# Substitutions in a minibinder against response regulator ARR17

The target is the two-component response regulator ARR17 from Geobacteraceae.

Target sequence: MKSVKILLVEDNPDDEFLTTRILCKLGYSAIDVVHQGGEALEYLFGEETHNYSTAIPIKKPDVILLDMRMPLINGIEFLEAAHANLKTHEIPVIVISSSKQEKEVNRCIELGAKAFLNKPLDSIEIGRAIVDYCPNHP

Starting binder sequence: PSPREERRQRRRDLFEMQRRFRRRAERGGLGAEDRRSLQEVVALLGRLIARVDQEAAEAAARQ

Folding the sequences together gives this model.
């Protein structure tokens, strides 16, 4: 059975904890967390750092769970990078946000996000989104 | 910090990140696909820096 590797991009420690607990309850154990868009870019493009559990560059995740509001590089800016880049454009991105602005939702869809989920997270909703949009999900 | 100071700090942080990716893209032994991907990240960071500069110009024009 293939283990789905999840990259969670979330700068709020309370939301990180809650989301990780939901994911673990759903049976996902391969969860890497970064706290801003710049760290997400470094995760995807192989800066060897000790911020992760290994010194070896992180392999491509199967799905990215992306918070929209982050310092330095926000979710829209990150989506622009991931959508345009040959190594990452095929990685499904599920956006998680407290924003309900239609303009932001539409922009995320234009940039290739597979789903836009509102906080507080519903475990059924996020579980469904991962199953639906991760193409190699067992 | 003021909006101007925040824009300047954001610009510095983006520039430093761009420098790190640029250096990584220039290292020997890198495959062509990997170099291209890093160059795309460098280009994105350049576009974000340009947006910061545009925002600063727009703020100055409003004053």
């Amino acid at each position: 059975m293939k283990s789905v590797k999840i990259l969670l991009v979330e700068d709020n420690p309370d939301d990180e904890f809650l989301t990780t607990r939901i994911l673990c309850k759903l049976g996902y154990s391969a969860i890497d967390v970064v706290h801003q868009g710049g760290e997400a870019l470094e995760y995807l493009f192989g800066e060897e750092t000790h911020n992760y559990s290994t010194a070896i560059p992180i392999k491509k995740p199967d799905v990215i769970l992306l918070d929209m509001r982050m310092p330095l590089i926000n979710g829209i800016e990150f989506l622009e990078a991931a959508h345009a880049n040959l190594k990452t454009h095929e990685i499904p991105v599920i956006v998680i946000s407290s924003s309900k602005q239609e303009k932001e939702v539409n922009r995320c869809i234009e940039l290739g996000a597979k789903a836009f989920l509102n906080k507080p997270l519903d475990s059924i909703e996020i579980g469904r989104a991962i199953v639906d949009y991760c193409p190699n999900h067992p | 910090p003021s909006p101007r100071e925040e824009r300047r700090q954001r610009r510095r942080d983006l520039f430093e990140m761009q420098r790190r990716f640029r250096r990584r893209a220039e290292r020997g032994g890198l495959g062509a696909e990997d170099r291209r991907s890093l160059q795309e990240v460098v280009a994105l960071l350049g576009r974000l820096i340009a947006r910061v500069d545009q925002e600063a110009a727009e703020a100055a024009a409003r004053q």

All structures and effects on binding described here are computed predictions, not measurements.

## 1. F21W/R24F

F21W/R24F is predicted to be damaging relative to the starting design, which serves as the first parent. Both substitutions lie in the binder's first helix, where one enlarges an aromatic ring and the other trades a positive charge for a ring. Neither design can be placed reliably on the target, so no contacts explain the difference.

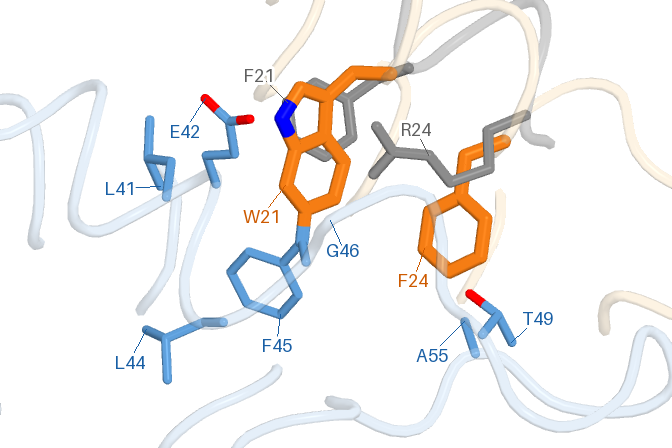
F21W/R24F, with old side chains in gray, new ones in orange and target residues, including Leu41, Glu42 and Phe45, in blue. Throughout, dashed lines are the polar contacts of just the one model drawn; the text follows the consensus of the predictions, so the two can differ.

## 2. R20E/R24H

With R20E/R24H, computed binding goes down. Replacing these arginines with glutamate and histidine makes the binder's first helix less positive. That could be unfavorable near acidic target residues, but the idea is speculative because the binding arrangement remains uncertain. The starting design stays the parent.

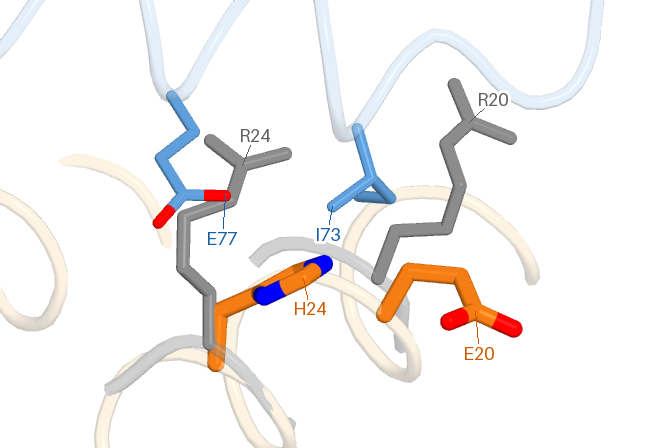
R20E/R24H with target Ile73 and Glu77, the parent overlaid on the mutant's pose.

## 3. F21W/V41I

The F21W/V41I mutant is expected to be a much stronger binder, and it becomes the parent. A well-defined complex now appears. Binder Trp21, in the first helix, lies against target Leu41, Glu42 and Phe45, while binder Ile41, in the second helix, meets the same Phe45.

Both substitutions add nonpolar bulk, which plausibly lets the helices close around an exposed hydrophobic patch. Neither can take the credit alone, and mutant 1 shows that F21W does not bring a gain in every combination.

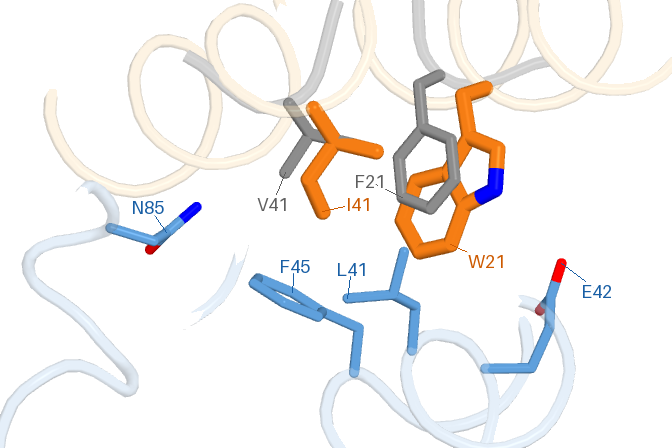
F21W/V41I with target Leu41, Glu42, Phe45 and Asn85.

## 4. M17L/R23Q

M17L/R23Q, in the first helix, is predicted to be strongly deleterious. In the parent, binder Met17 rests against target Gly38, Leu72 and Ile73, whereas binder Arg23 has no persistent partner. The mutant has no dependable placement. Branched leucine may fit poorly where the longer, flexible methionine lies, although an effect of the lost charge cannot be excluded.

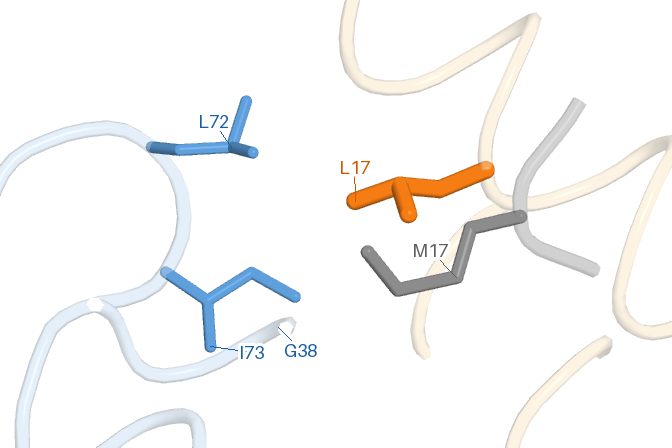
M17L with target Gly38, Leu72 and Ile73.

## 5. L30F/L38Y

Predicted binding is weaker for L30F/L38Y. Binder Leu30, in the loop between the helices, touches target Ile56, but its replacement finds no lasting contact. Binder Leu38, in the second helix, sits against target Phe45 and Ile56, while tyrosine only grazes Phe45.

Binder Asp34 also leaves target Ile56, and binder Ser37 loses its backbone hydrogen bond to target Asn85. The rings seem to disturb the local fit, despite a new salt bridge from binder Arg27 to target Glu47 and contact between binder Glu33 and target Lys87.

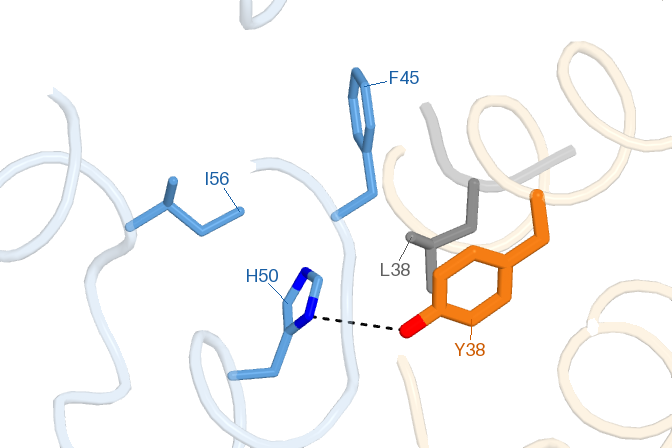
L38Y with target Phe45, His50 and Ile56.

## 6. L38Y/L45M

L38Y/L45M, in the second helix, is predicted to be damaging. Binder Met45 keeps the leucine's contact with target Ile73, but binder Tyr38 gives up target Ile56 and merely brushes Phe45 and Glu47. Binder arginines gain contacts, including salt bridges to target Glu47 and Glu80, while binder Asp34, Ser37 and Leu44 lose interactions with target Ile56, Asn85 and Ala81, respectively.

The losses shared with mutant 5 suggest that tyrosine is the problem, though it is never tested alone.

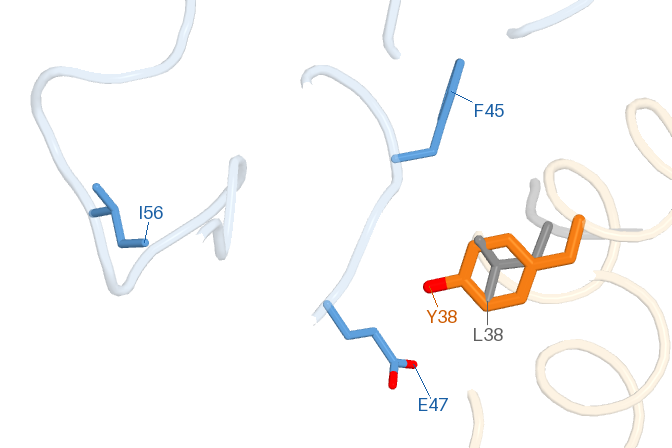
L38Y with target Phe45, Glu47 and Ile56.

## 7. R24F/L44F

Computed binding goes up sharply with R24F/L44F, and both substitutions are carried forward. In the second helix, binder Leu44 touches only target Ala81, whereas Phe44 also reaches target Ile73 and Glu77. In the first helix, binder Arg24 gives up its hydrogen bond to the backbone of target Phe45, and the incoming phenylalanine makes no consistent contact.

The broader reach of binder Phe44 is the likelier source of the gain, but that is an inference from a paired change.

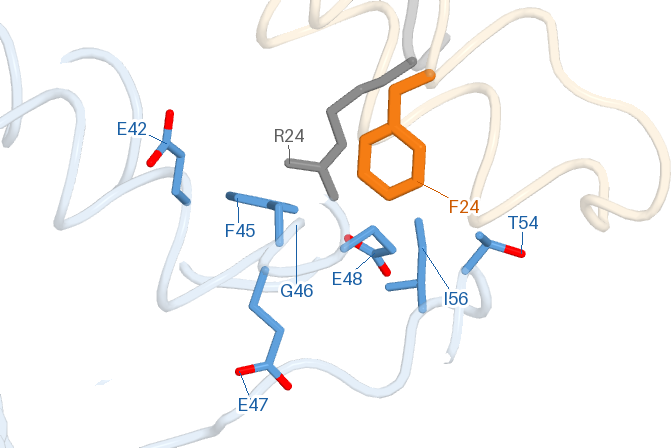
R24F with target Glu42, Phe45, Gly46, Glu47 and Glu48.

## 8. M17Y/F44M

M17Y/F44M is expected to give a much weaker binder than the new parent. It replaces binder Met17, which covers target Gly38, Leu72 and Ile73, and binder Phe44, which covers target Ile73, Glu77 and Ala81. The mutant no longer settles into a clear position. Tyrosine may be too bulky for the first site, and methionine may lack the flat surface that suits the second.

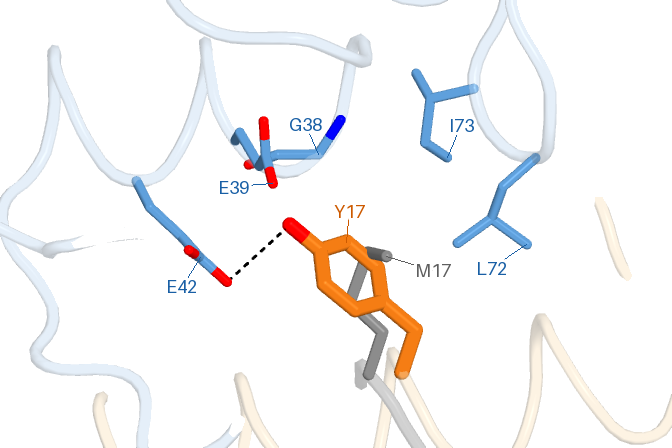
M17Y with target Gly38, Glu39, Glu42, Leu72 and Ile73.

## 9. M17Y/F44E

M17Y/F44E is predicted to be severely damaging. The same binder side chains around target Ile73 are replaced, and the complex is again poorly defined. Glutamate at binder position 44 would remove nonpolar surface and put a negative charge beside target Glu77. Because this mutant shares M17Y with the previous one, however, the tyrosine could account for much of both losses.

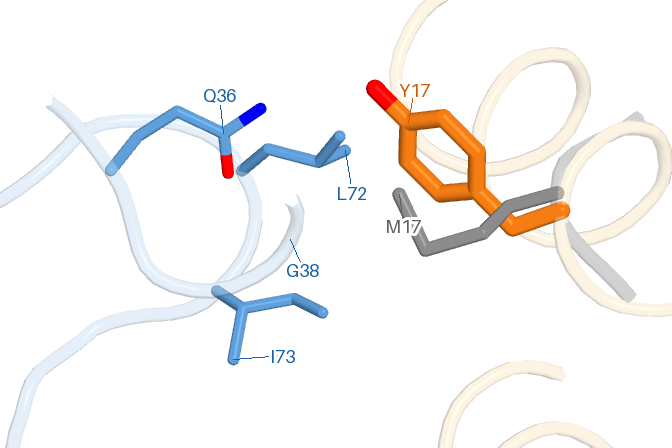
M17Y overlaid on the parent's pose, with target Gln36, Gly38, Leu72 and Ile73.

## 10. S37Q/L38F

For S37Q/L38F, in the second helix, predicted binding is much weaker. Binder Gln37 still hydrogen-bonds to target Asn85, but lacks the serine's backbone hydrogen bond to that residue and its contact with target Lys87. Binder Phe38 keeps target Phe45 and exchanges Ile56 for His50.

Neighboring interactions also disappear: the salt bridge from binder Asp34 to target Lys87, the hydrogen bond from binder Glu40 to target Asn85, and the contact of binder Ile41 with target Leu41. The larger side chains may push this stretch of helix out of place.

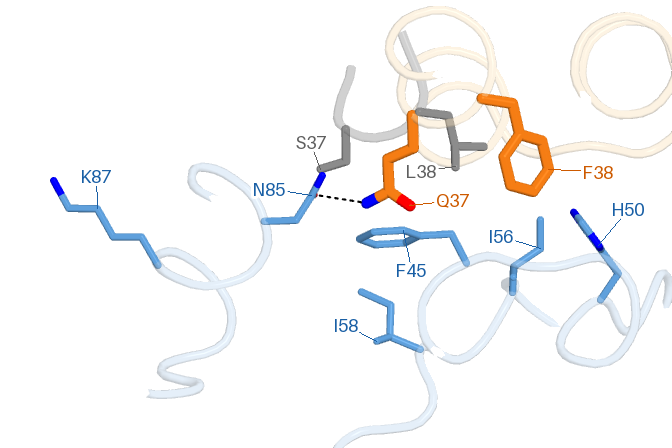
S37Q/L38F with target Phe45, His50, Ile56, Asn85 and Lys87.

## 11. R10L/L48Y

Computed binding drops steeply with R10L/L48Y. In the parent's first helix, Arg10 lies along target Leu72, hydrogen-bonds to its backbone and forms a salt bridge with target Glu77. Binder Leu48 meets that glutamate from the second helix. Leucine cannot supply the arginine's polar interactions, and tyrosine may crowd the site, but the mutant's placement is too uncertain to distinguish these explanations.

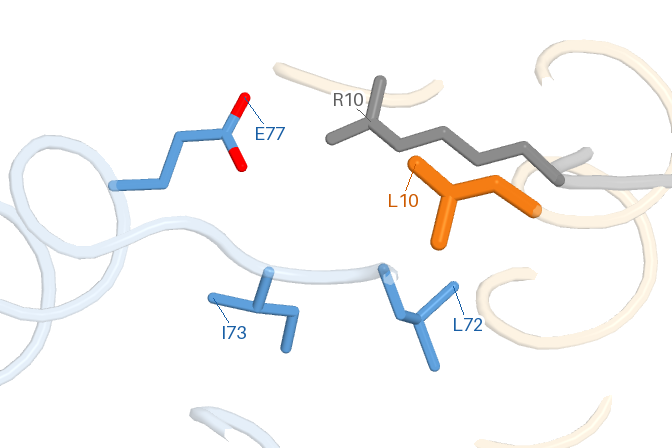
R10L overlaid on the parent's pose, with target Leu72, Ile73 and Glu77.

## 12. E33L/S37V

E33L/S37V, early in the second helix, is predicted to be deleterious. Binder Leu33 touches target Lys87 as the glutamate does, though without a complementary charge. Binder Val37 contacts target Phe45 and Lys87 but loses the serine's hydrogen bonding to target Asn85. Binder Leu38 also leaves target Phe45, while binder Arg27 gains a salt bridge to target Glu47. Added nonpolar surface appears to be a poor exchange for polar interactions here.

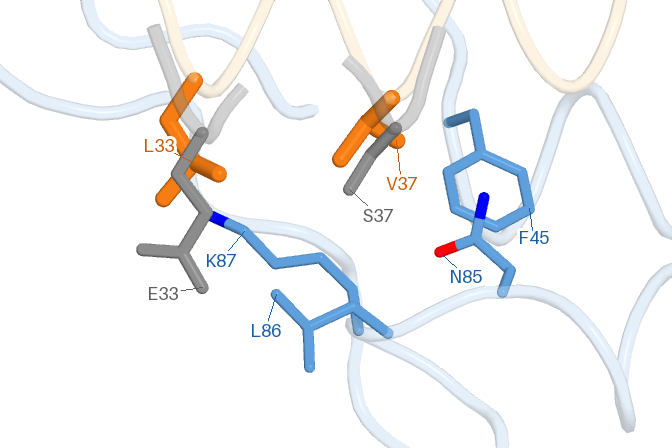
E33L/S37V with target Phe45, Asn85, Leu86 and Lys87.

## 13. F24R/E40Q

F24R/E40Q is predicted to be advantageous, and this mutant becomes the parent. Unlike the disengaged phenylalanine, the restored binder Arg24 hydrogen-bonds to the backbone of target Phe45 and Gly46 and lies against target Glu48. In the second helix, binder Gln40 trades the glutamate's hydrogen bond with target Asn85 for bonds to the backbone of target Ala84 and Leu86. Binder Arg36 and Ser37 also gain contact with that leucine.

Both new side chains can donate hydrogen bonds to backbone carbonyls, and both substitutions make the binder more positive opposite an acidic surface, so either or both may contribute.

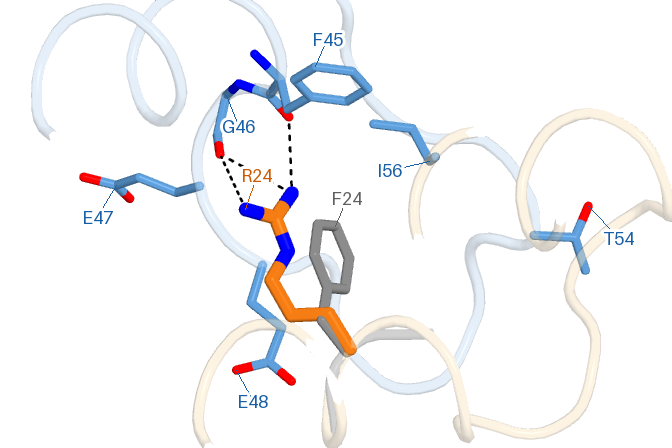
F24R with target Phe45, Gly46, Glu47 and Glu48.

## 14. R10W/R27H

The R10W/R27H mutant is expected to be a weaker binder. Binder Arg10 loses its interactions with target Leu72 and Glu77. In the binder's loop, Arg27 touches target Glu48 and hydrogen-bonds to the backbone of target Thr49, whereas histidine has no regular partner.

Binder Trp10 meets target Phe45, Ala55 and Asn85 and bonds to the backbone of target Ala81, but the binder is docked differently. These contacts therefore belong to another arrangement and do not add to the parent's interface.

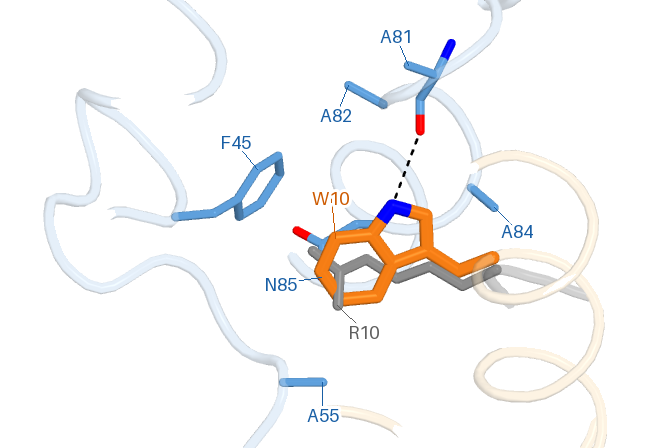
R10W with target Phe45, Ala55, Ala81 and Asn85, the parent overlaid on the mutant's pose.

## 15. W21L/L48N

Predicted binding is far weaker with W21L/L48N. The parent's Trp21 spans target Leu41, Glu42 and Phe45, and its Leu48 leans on target Glu77. Leucine offers much less surface than an indole ring, and asparagine makes a nonpolar position polar. Either could explain why the mutant lacks a well-defined binding mode.

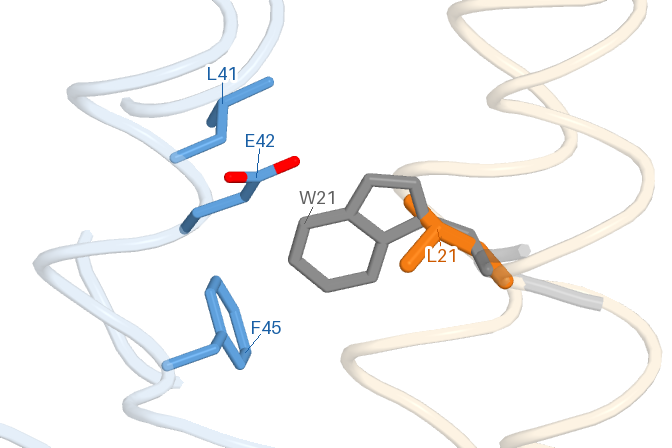
W21L overlaid on the parent's pose, with target Leu41, Glu42 and Phe45.

## 16. R10W/E33F

R10W/E33F is predicted to be highly deleterious. It removes the binder arginine that holds target Leu72 and Glu77, and puts a large ring where binder Glu33 touches target Leu86. No reliable complex emerges to show what the new residues do. Every mutant that replaces binder Arg10 fares worse than its parent, which suggests that the arginine matters, although each carries a second substitution.

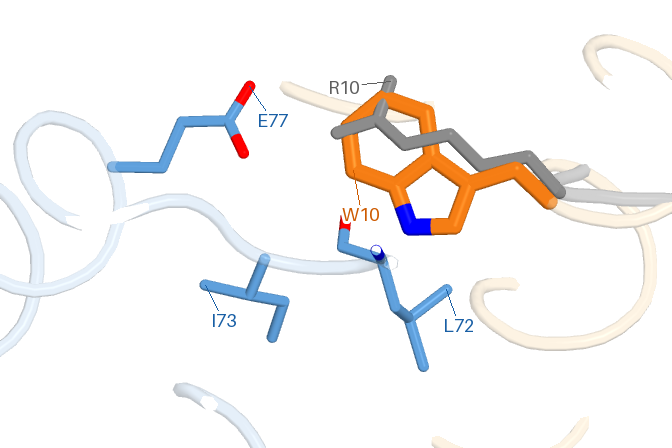
R10W overlaid on the parent's pose, with target Leu72, Ile73 and Glu77.

## 17. R23K/R51Y

With R23K/R51Y, computed binding goes down greatly. Binder Arg23 only skims target Glu48, and lysine preserves its charge. Binder Arg51, in the second helix, forms a salt bridge with target Glu80 that tyrosine cannot reproduce. Losing this charge pair is the more plausible cause, but the mutant's position on the target is unresolved.

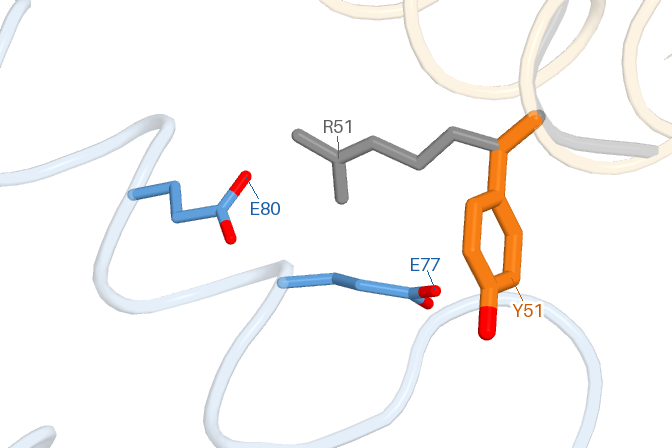
R51Y overlaid on the parent's pose, with target Glu77 and Glu80.

## 18. R23I/L48K

R23I/L48K is predicted to be very damaging. Binder Ile23 loses the arginine's faint contact with target Glu48. Binder Lys48 keeps the leucine's contact with target Glu77, adds a salt bridge to it and reaches target Ile73. Meanwhile, binder Arg10 loses its own salt bridge to that glutamate, along with its packing and hydrogen bond at target Leu72.

The lysine may displace the arginine by competing for its partner. A new salt bridge has to be weighed against whatever it disrupts.

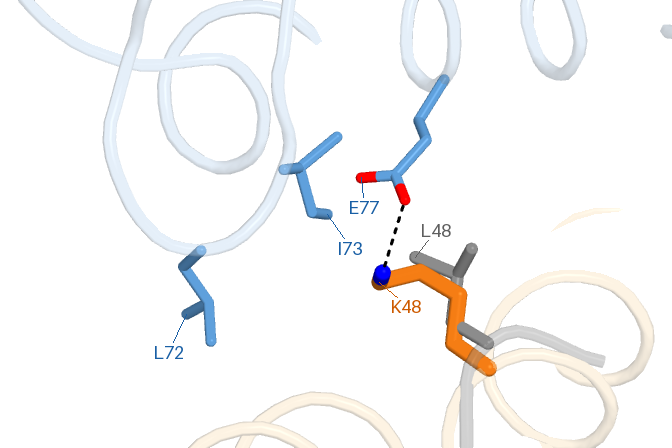
L48K with target Leu72, Ile73 and Glu77.

## What the predictions favor for this target

The best design overall is mutant 13, which carries F21W/E40Q/V41I/L44F relative to the start and is expected to be a much stronger binder, with a confidently modelled interface.

Final binder sequence: PSPREERRQRRRDLFEMQRRWRRRAERGGLGAEDRRSLQQIVAFLGRLIARVDQEAAEAAARQ

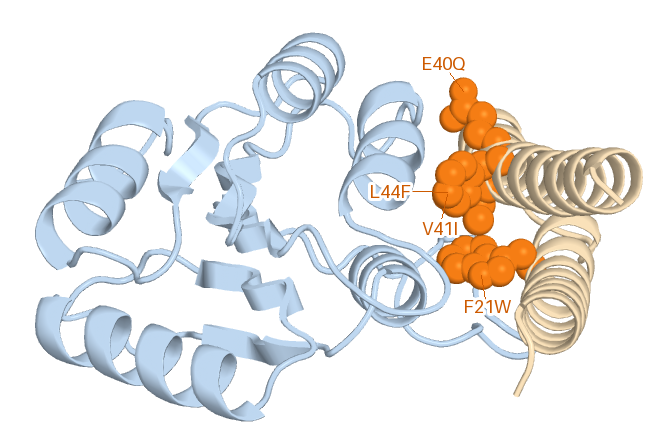
The final complex, with the target in pale blue, the binder in pale orange and side chains that differ from the start as orange spheres.

The predictions favor a closely fitted hydrophobic center built from both binder helices, although paired substitutions leave each residue's role an inference. The target patch around Phe45 suits a broad aromatic at binder position 21 and aliphatic side chains at 38 and 41. The patch around target Ile73 suits the binder's flexible Met17 and aromatic Phe44, with nonpolar Leu48 alongside.

Around that center, the predictions favor positive charges and hydrogen-bond donors. Binder Arg10 and Arg51 pair with target Glu77 and Glu80, and binder Arg24 and Arg27 engage the target backbone between Phe45 and Thr49. The target segment from Ala84 to Lys87 suits a small, polar serine at binder position 37 and a neutral amide at 40, with binder Asp34 supplying a negative charge for the lysine.

The changes to avoid, on these predictions, are aromatic rings at binder position 38, larger or nonpolar residues at 37, smaller side chains at 21 or 44, and replacement of binder Arg10, Met17, Leu48 or Arg51. That includes a lysine at binder position 48, which appears to compete with the arginine already paired with target Glu77.